# A nanobody against a Crb2 Tudor domain-containing protein

A tryptophan, accompanied by phenylalanines and aspartates, marks the site studied on the target, a DNA repair protein Crb2 Tudor domain-containing protein from Planctomycetia. All structures and binding outcomes here were computed, and none came from an assay.

Target sequence: MLRFLMLSMALLTTTSSMAADFEVGDSVLALWAPDNAFFVGTIVERSTTGYSIVFEDGDTATVAAAQVRKNDIKVDSKVMARWKDGSFYPGTVAKVVGRALYIHYDDGDKGWAPWSWIAVK

Starting nanobody: QVQLVESGGGLVQAGDSLTLSCAASGRIDSTYGFGWFRQHPGKEREFVASIRWSSGYTYYADSVKGRFTISRDDVKNMVYLQMNSLKPEDTAVYYCAAGRSRLSFGPPGNYDYWGQGTQVTVSS

Backbone model:
């Protein structure tokens, strides 16, 4: 009787802790330190020191927990988005349609981009 | 510490093919991208192609698309540049470079390590 109740309370405390933490499989924005920019990826491993990330383009990194945040990109989000030349430029999300985003670039260009073409400063 | 050594340059005729090699040694991990740059006589270095080490994704300057192919061998730690349909304007010193930026491939300042260069000369 008492053992079962104690396990239930422990599970509740872990779920409260998990509300502040990310899990394997979560879609996130993770820091790419060399650029000081966040890219879209999936958590594939947790550790005591942080998270292992597979980014939408297949690159990988291990990041500290503080360097991962919710992927909250939506219409009107300011982003860096890749253009046809392979470089990233500032823009604003005009539409989100499943796996694609329509970007209004600050210089007036417009175009569709996949999630692998999105970063946040 | 990463060291890069290019090889495979030389003198060829217009229309010929040539493969450049870049041997990478030292502490290489999945966070690197590798690039080829070239420097024409009297000009600044310009971006040619890049490859992400982990994913294998490639990017090309417009002037070489369809003619050049960058590739890698992660067992041998080699990066290659296959150059087909060479033109006299491809004459340059070609450099291998390694860096970690994902936002921009063009600026040489985004690359931490450089080879010494290999000369490619294309005569008409």

Residues are numbered sequentially along each chain, not by an antibody scheme. Each variant was compared with the parent sequence, meaning the best design up to that point.

In the starting model, the binder's T31 (CDR1) lay against target W32. In CDR2, R52 and S55 engaged target D59, and Y59 rested on target G86. The CDR3 stretch from R100 to L103 ran across target W32, P34, D35, F39 and F88.

## CDR3 and the aromatic cluster

Our calculations indicated that Y57W, Y59F and R102S together strongly disfavored complex formation. The variant had no reliable pose. The binder's R102 had packed against target W32, F39 and F55 while forming salt bridges to D57 and D59. Serine has neither the reach nor the charge for this, a likely cause, although the two CDR2 swaps may have contributed.

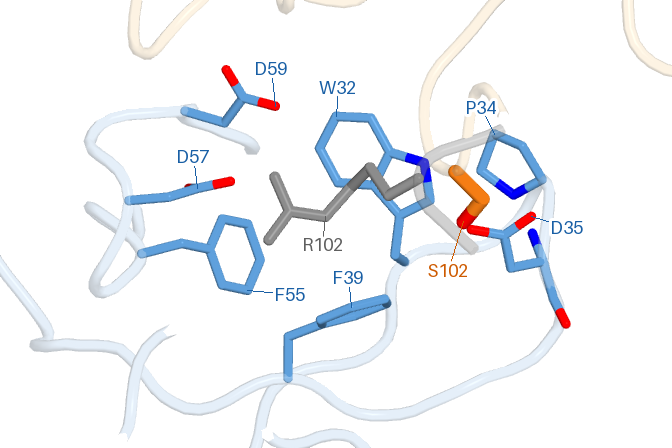
R102S on the parent's pose near target W32, F39, D57 and D59, with the old side chain gray, the new one orange and target residues blue. Throughout, dashed lines are the polar contacts of just the one model drawn; the text counts only contacts that most of the models share.

Between the parent sequence and the variant with S55N, L103R and F105V, the better predicted binder was the parent, by far. The variant could not be placed with confidence. The binder's L103 had packed on target D35, F39 and F88, and a charged arginine may suit this largely aromatic surface poorly.

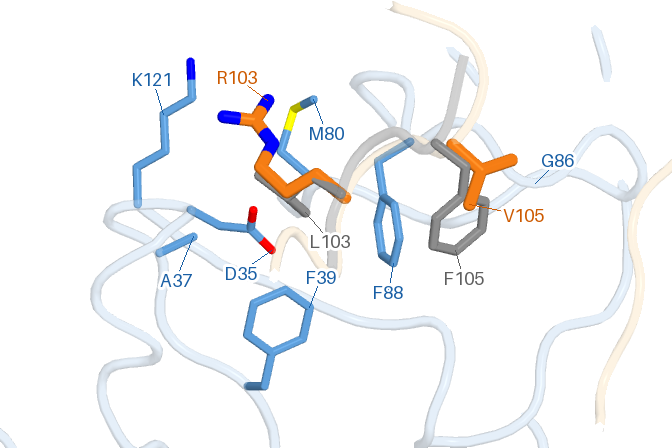
L103R and F105V near target D35, F39, G86 and F88.

Next, S55N, S101N and L103P were examined. Predicted binding was greatly diminished, and no dependable pose emerged. The backbone of the binder's L103 had hydrogen-bonded to target D35 and F88. Proline lacks an amide hydrogen and could disrupt that arrangement, though its effect was not isolated.

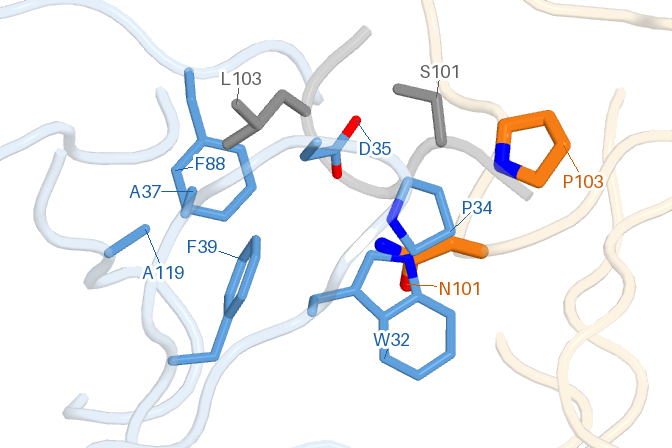
L103P and S101N on the parent's pose near target D35, F39 and F88.

Introducing T31W, R102M and L103R gave a steep decline in predicted binding. The binding mode again became uncertain. Methionine is long but cannot form the salt bridges of the binder's R102. L103 and T31, both packed against target aromatics, were replaced at the same time, so the cause could not be assigned.

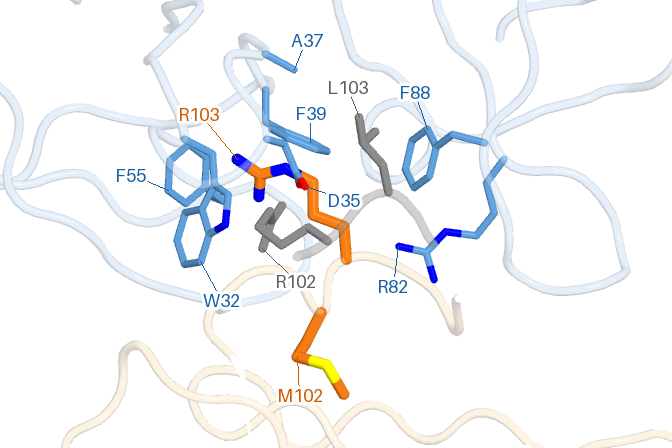
L103R and R102M on the parent's pose near target W32, F39 and F88.

Where Y59Q and R102K were made, predicted affinity was roughly preserved. The binder's K102 lost contact with target F55 but kept the packing on W32 and F39 and both salt bridges, suggesting that either long, positive side chain could serve. The binder's Q59 added a hydrogen bond to the backbone of target G86, with no net benefit to the variant. The parent was retained.

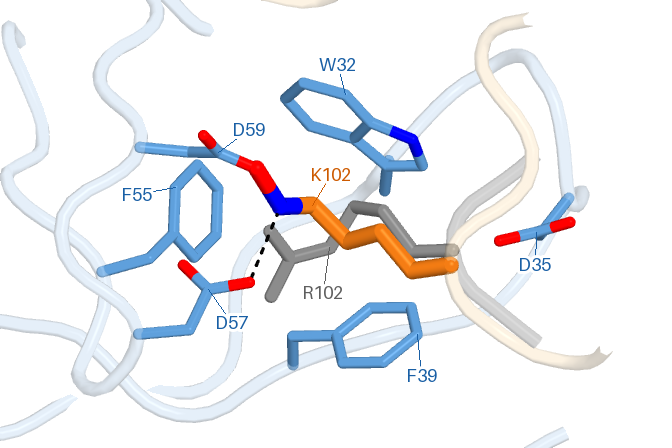
R102K among target W32, F39, F55, D57 and D59.

Our calculations indicated that S101H, R102K and F105L together favored complex formation. The binder's H101 kept the hydrogen bond to target D35, and K102 kept both salt bridges. Whereas F105 had only grazed the target, L105 packed on target G86 and made a backbone hydrogen bond to S87. In CDR2, S54 took over from S55 in hydrogen-bonding to target D59. The closer fit at 105 may have helped, but no swap was tested alone. This variant became the parent sequence.

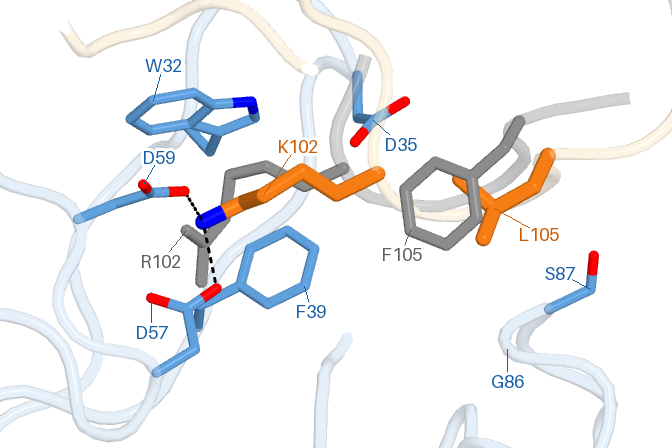
R102K and F105L with target W32, F39, D57, D59, G86 and S87.

Of the new parent and the variant with H101K, K102F and L105R, the parent was predicted to bind far better. No credible pose was found for the variant. Phenylalanine at binder position 102 could not pair with target D57 and D59, and the positive charges added at 101 and 105 apparently did not compensate.

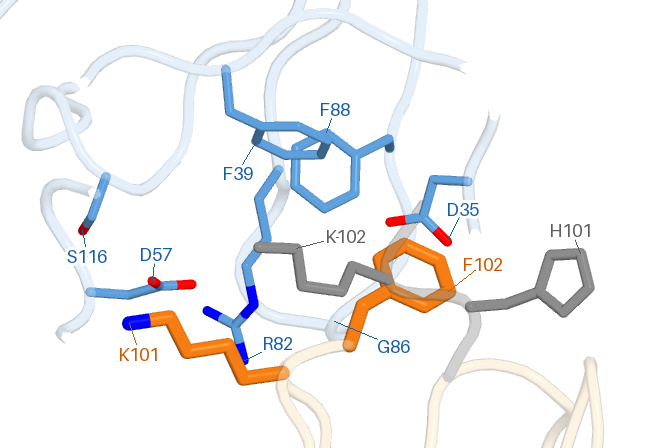
K102F and H101K near target D35, F39, D57 and F88.

The S55V and L103D pair was then examined. Modelled binding was sharply diminished, with no well-defined complex. The binder's S55 had been marginal in this parent, making L103D the likelier cause. Aspartate would trade nonpolar packing on target F39 and F88 for a negative charge close to target D35.

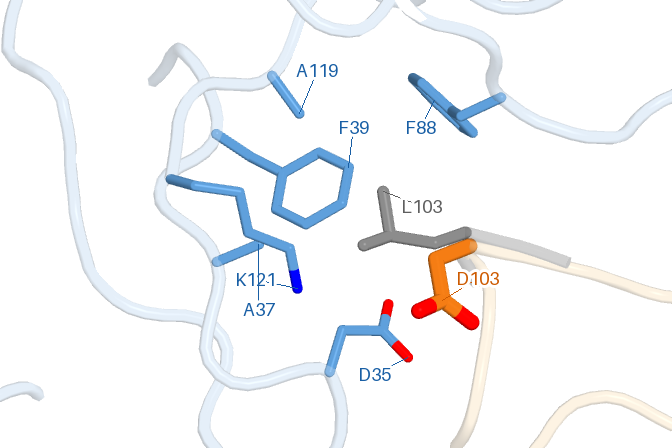
L103D near target D35, F39 and F88.

## CDR2 and the far end of CDR3

Introducing Y59Q alone gave a decline in predicted binding. The binder's Q59 still packed on target R82 and G86 but lacked the hydrogen bond that tyrosine made to R82 in this parent. That loss may have outweighed a new hydrogen bond from the binder's H101 to the backbone of target P34.

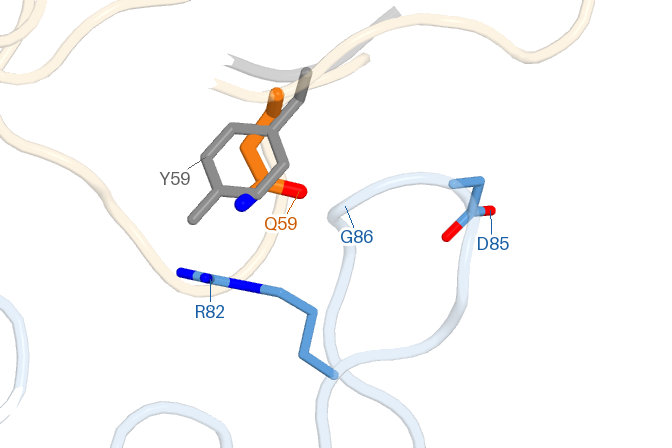
Y59Q beside target R82, D85 and G86.

Where P107G was made, predicted affinity fell steeply. The binder's P107 had no persistent contact with the target, and glycine merely brushed target S87. Elsewhere, binder H101 gained a hydrogen bond to target P34, but S54 and L105 lost theirs to target D59 and S87. Proline restricts the backbone, so it may have held CDR3 in a shape that flexible glycine could not maintain.

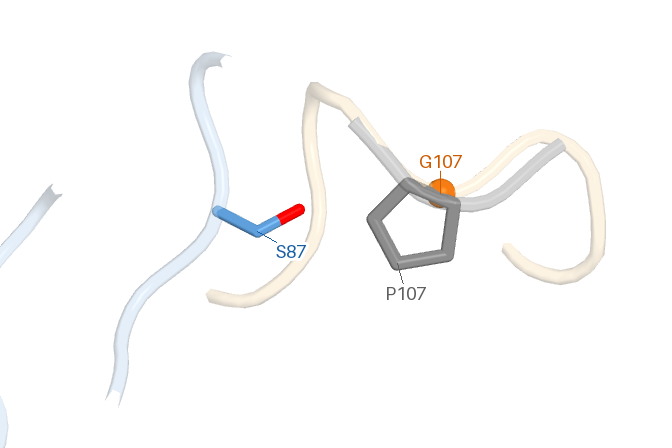
P107G near target S87, with the parent laid onto the variant's pose.

Our calculations indicated that R52K, K102S and S104I together strongly disfavored complex formation. The pose was unresolved. The binder's R52 and K102 had both formed salt bridges to target D59. Lysine at 52 kept the charge, whereas serine at 102 removed it and shortened the side chain, making K102S the more plausible cause.

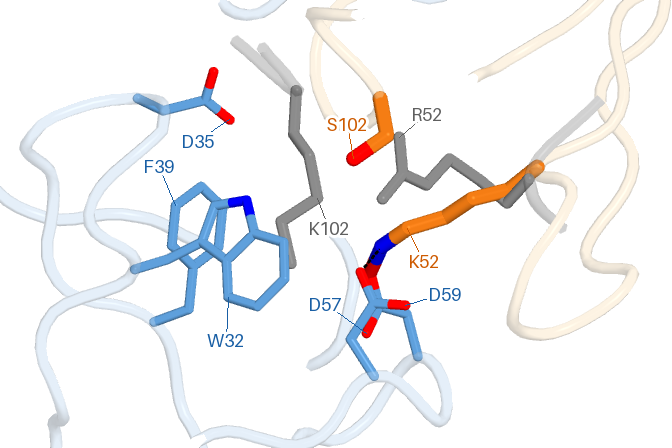
K102S and R52K near target W32, F39, D57 and D59.

Between the parent sequence and the variant with Y57L and G106L, the better predicted binder was the variant. The binder's L106 packed against target D85, whereas glycine had only skimmed S87. Binder position 57 gave up its packing on target D57 and lightly touched R82. Binder Y59, H101 and K102 gained packing on target D85, D35 and D59, respectively, while losses included the salt bridge from binder R52 and the packing of L105. The added surface at 106 may have tipped the balance, though the swaps were not separated. Both were carried forward.

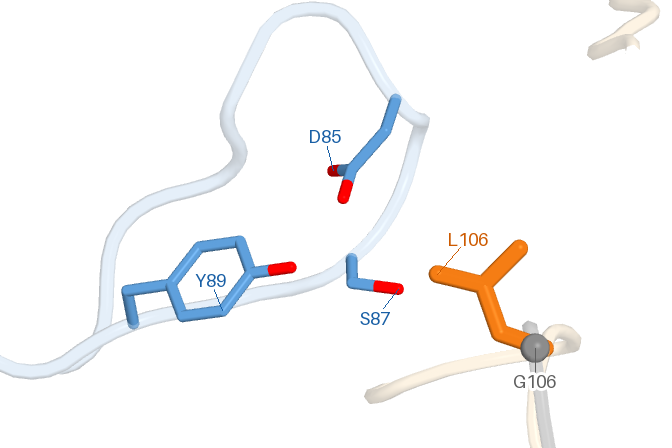
G106L near target D85, S87 and Y89.

## The center and rim of the site

K102L was examined on its own. Predicted binding was severely diminished, and no trustworthy pose remained. Leucine offers nonpolar surface for target W32 and F39 but is shorter than lysine and cannot form salt bridges to D57 and D59. This single swap supported the inference that binder position 102 needed a long, positively charged side chain.

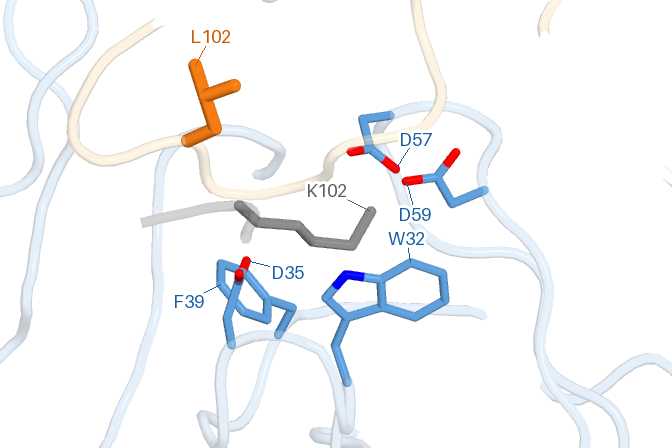
K102L among target W32, F39, D57 and D59.

Introducing T31R and L106M gave a decline in computed binding. The binder's R31 packed on target W32 as threonine had, without adding a salt bridge. M106 only glanced off target D85, S87 and Y89, so the loss of leucine's firmer packing on D85 was a possible explanation.

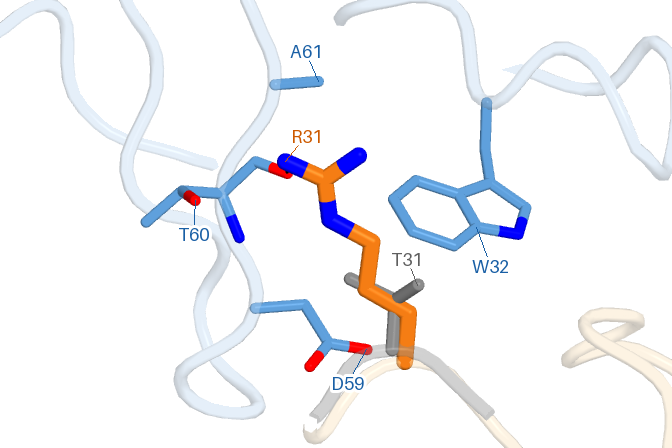
T31R near target W32, D59, T60 and A61.

Where L105V and L106A were made, predicted affinity dropped sharply. The binder's V105 restored packing on target G86 and the backbone hydrogen bond to S87, and R52 regained its salt bridge. However, A106 no longer reached target D85, and binder S104 lost its packing on S87. The result again pointed to leucine at 106, although the contacts did not fully explain the size of the drop.

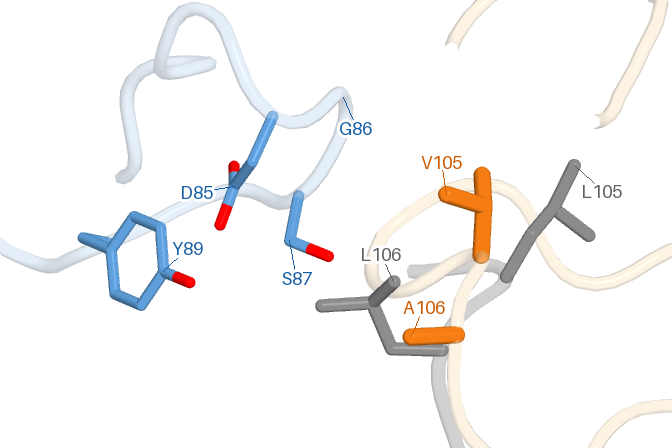
L105V and L106A beside target D85, G86, S87 and Y89.

Our calculations indicated that Y59Q, made alone in the parent carrying L57 and L106, favored complex formation. Here the binder's Y59 had packed on target D85, with no hydrogen bond to R82 to lose. Q59 kept that packing, added packing on target G86, and hydrogen-bonded to S87 and the backbone of D85. The altered surroundings probably explained why a swap that had earlier been unfavorable now helped. It was kept.

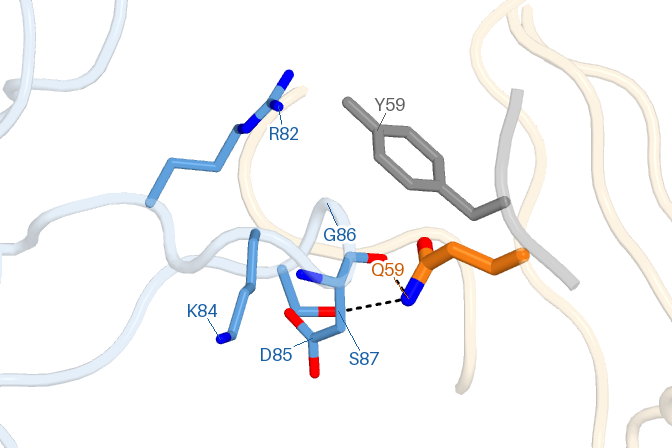
Y59Q among target R82, D85, G86 and S87.

## What the target wants from a binder

The best design carried Y57L, Y59Q, S101H, R102K, F105L and G106L. It had a confidently modelled interface and was predicted to bind far better than the starting nanobody.

Final sequence: QVQLVESGGGLVQAGDSLTLSCAASGRIDSTYGFGWFRQHPGKEREFVASIRWSSGLTQYADSVKGRFTISRDDVKNMVYLQMNSLKPEDTAVYYCAAGRHKLSLLPPGNYDYWGQGTQVTVSS

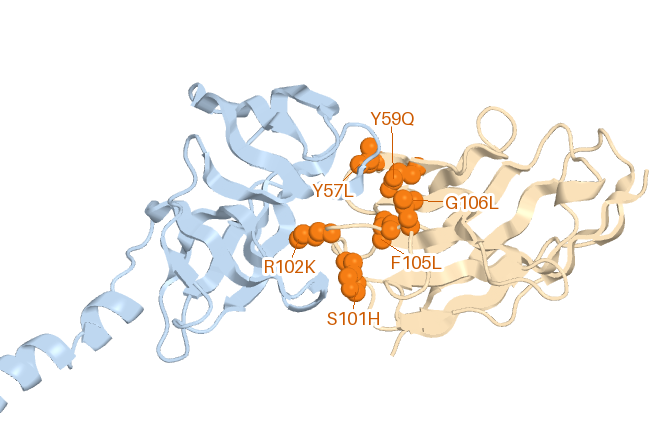
The final complex, with the target pale blue, the binder pale orange and side chains that differ from the start as orange spheres.

The predictions favored an interface built on binder positions 100 to 103, with backbone hydrogen bonds to target W32, D35 and F88. Position 102 called for lysine or arginine, long enough to pack on target W32 and F39 and charged to pair with D57 and D59. Leucine at 103 suited target F39 and F88, and serine or histidine at 101 supplied a polar contact near target P34 and D35.

Around this core, the predictions favored keeping the binder's T31 against target W32, leucine at 106 beside target D85, and proline at 107, probably for loop shape. Glutamine at 59 was preferred only in the design with L57 and L106, where it hydrogen-bonded to target D85 and S87.

The clearest changes to avoid were an uncharged residue at binder position 102 and glycine at 107. Charged residues or proline at 103, and alanine or methionine at 106, were also disfavored, although these were only tried alongside other swaps.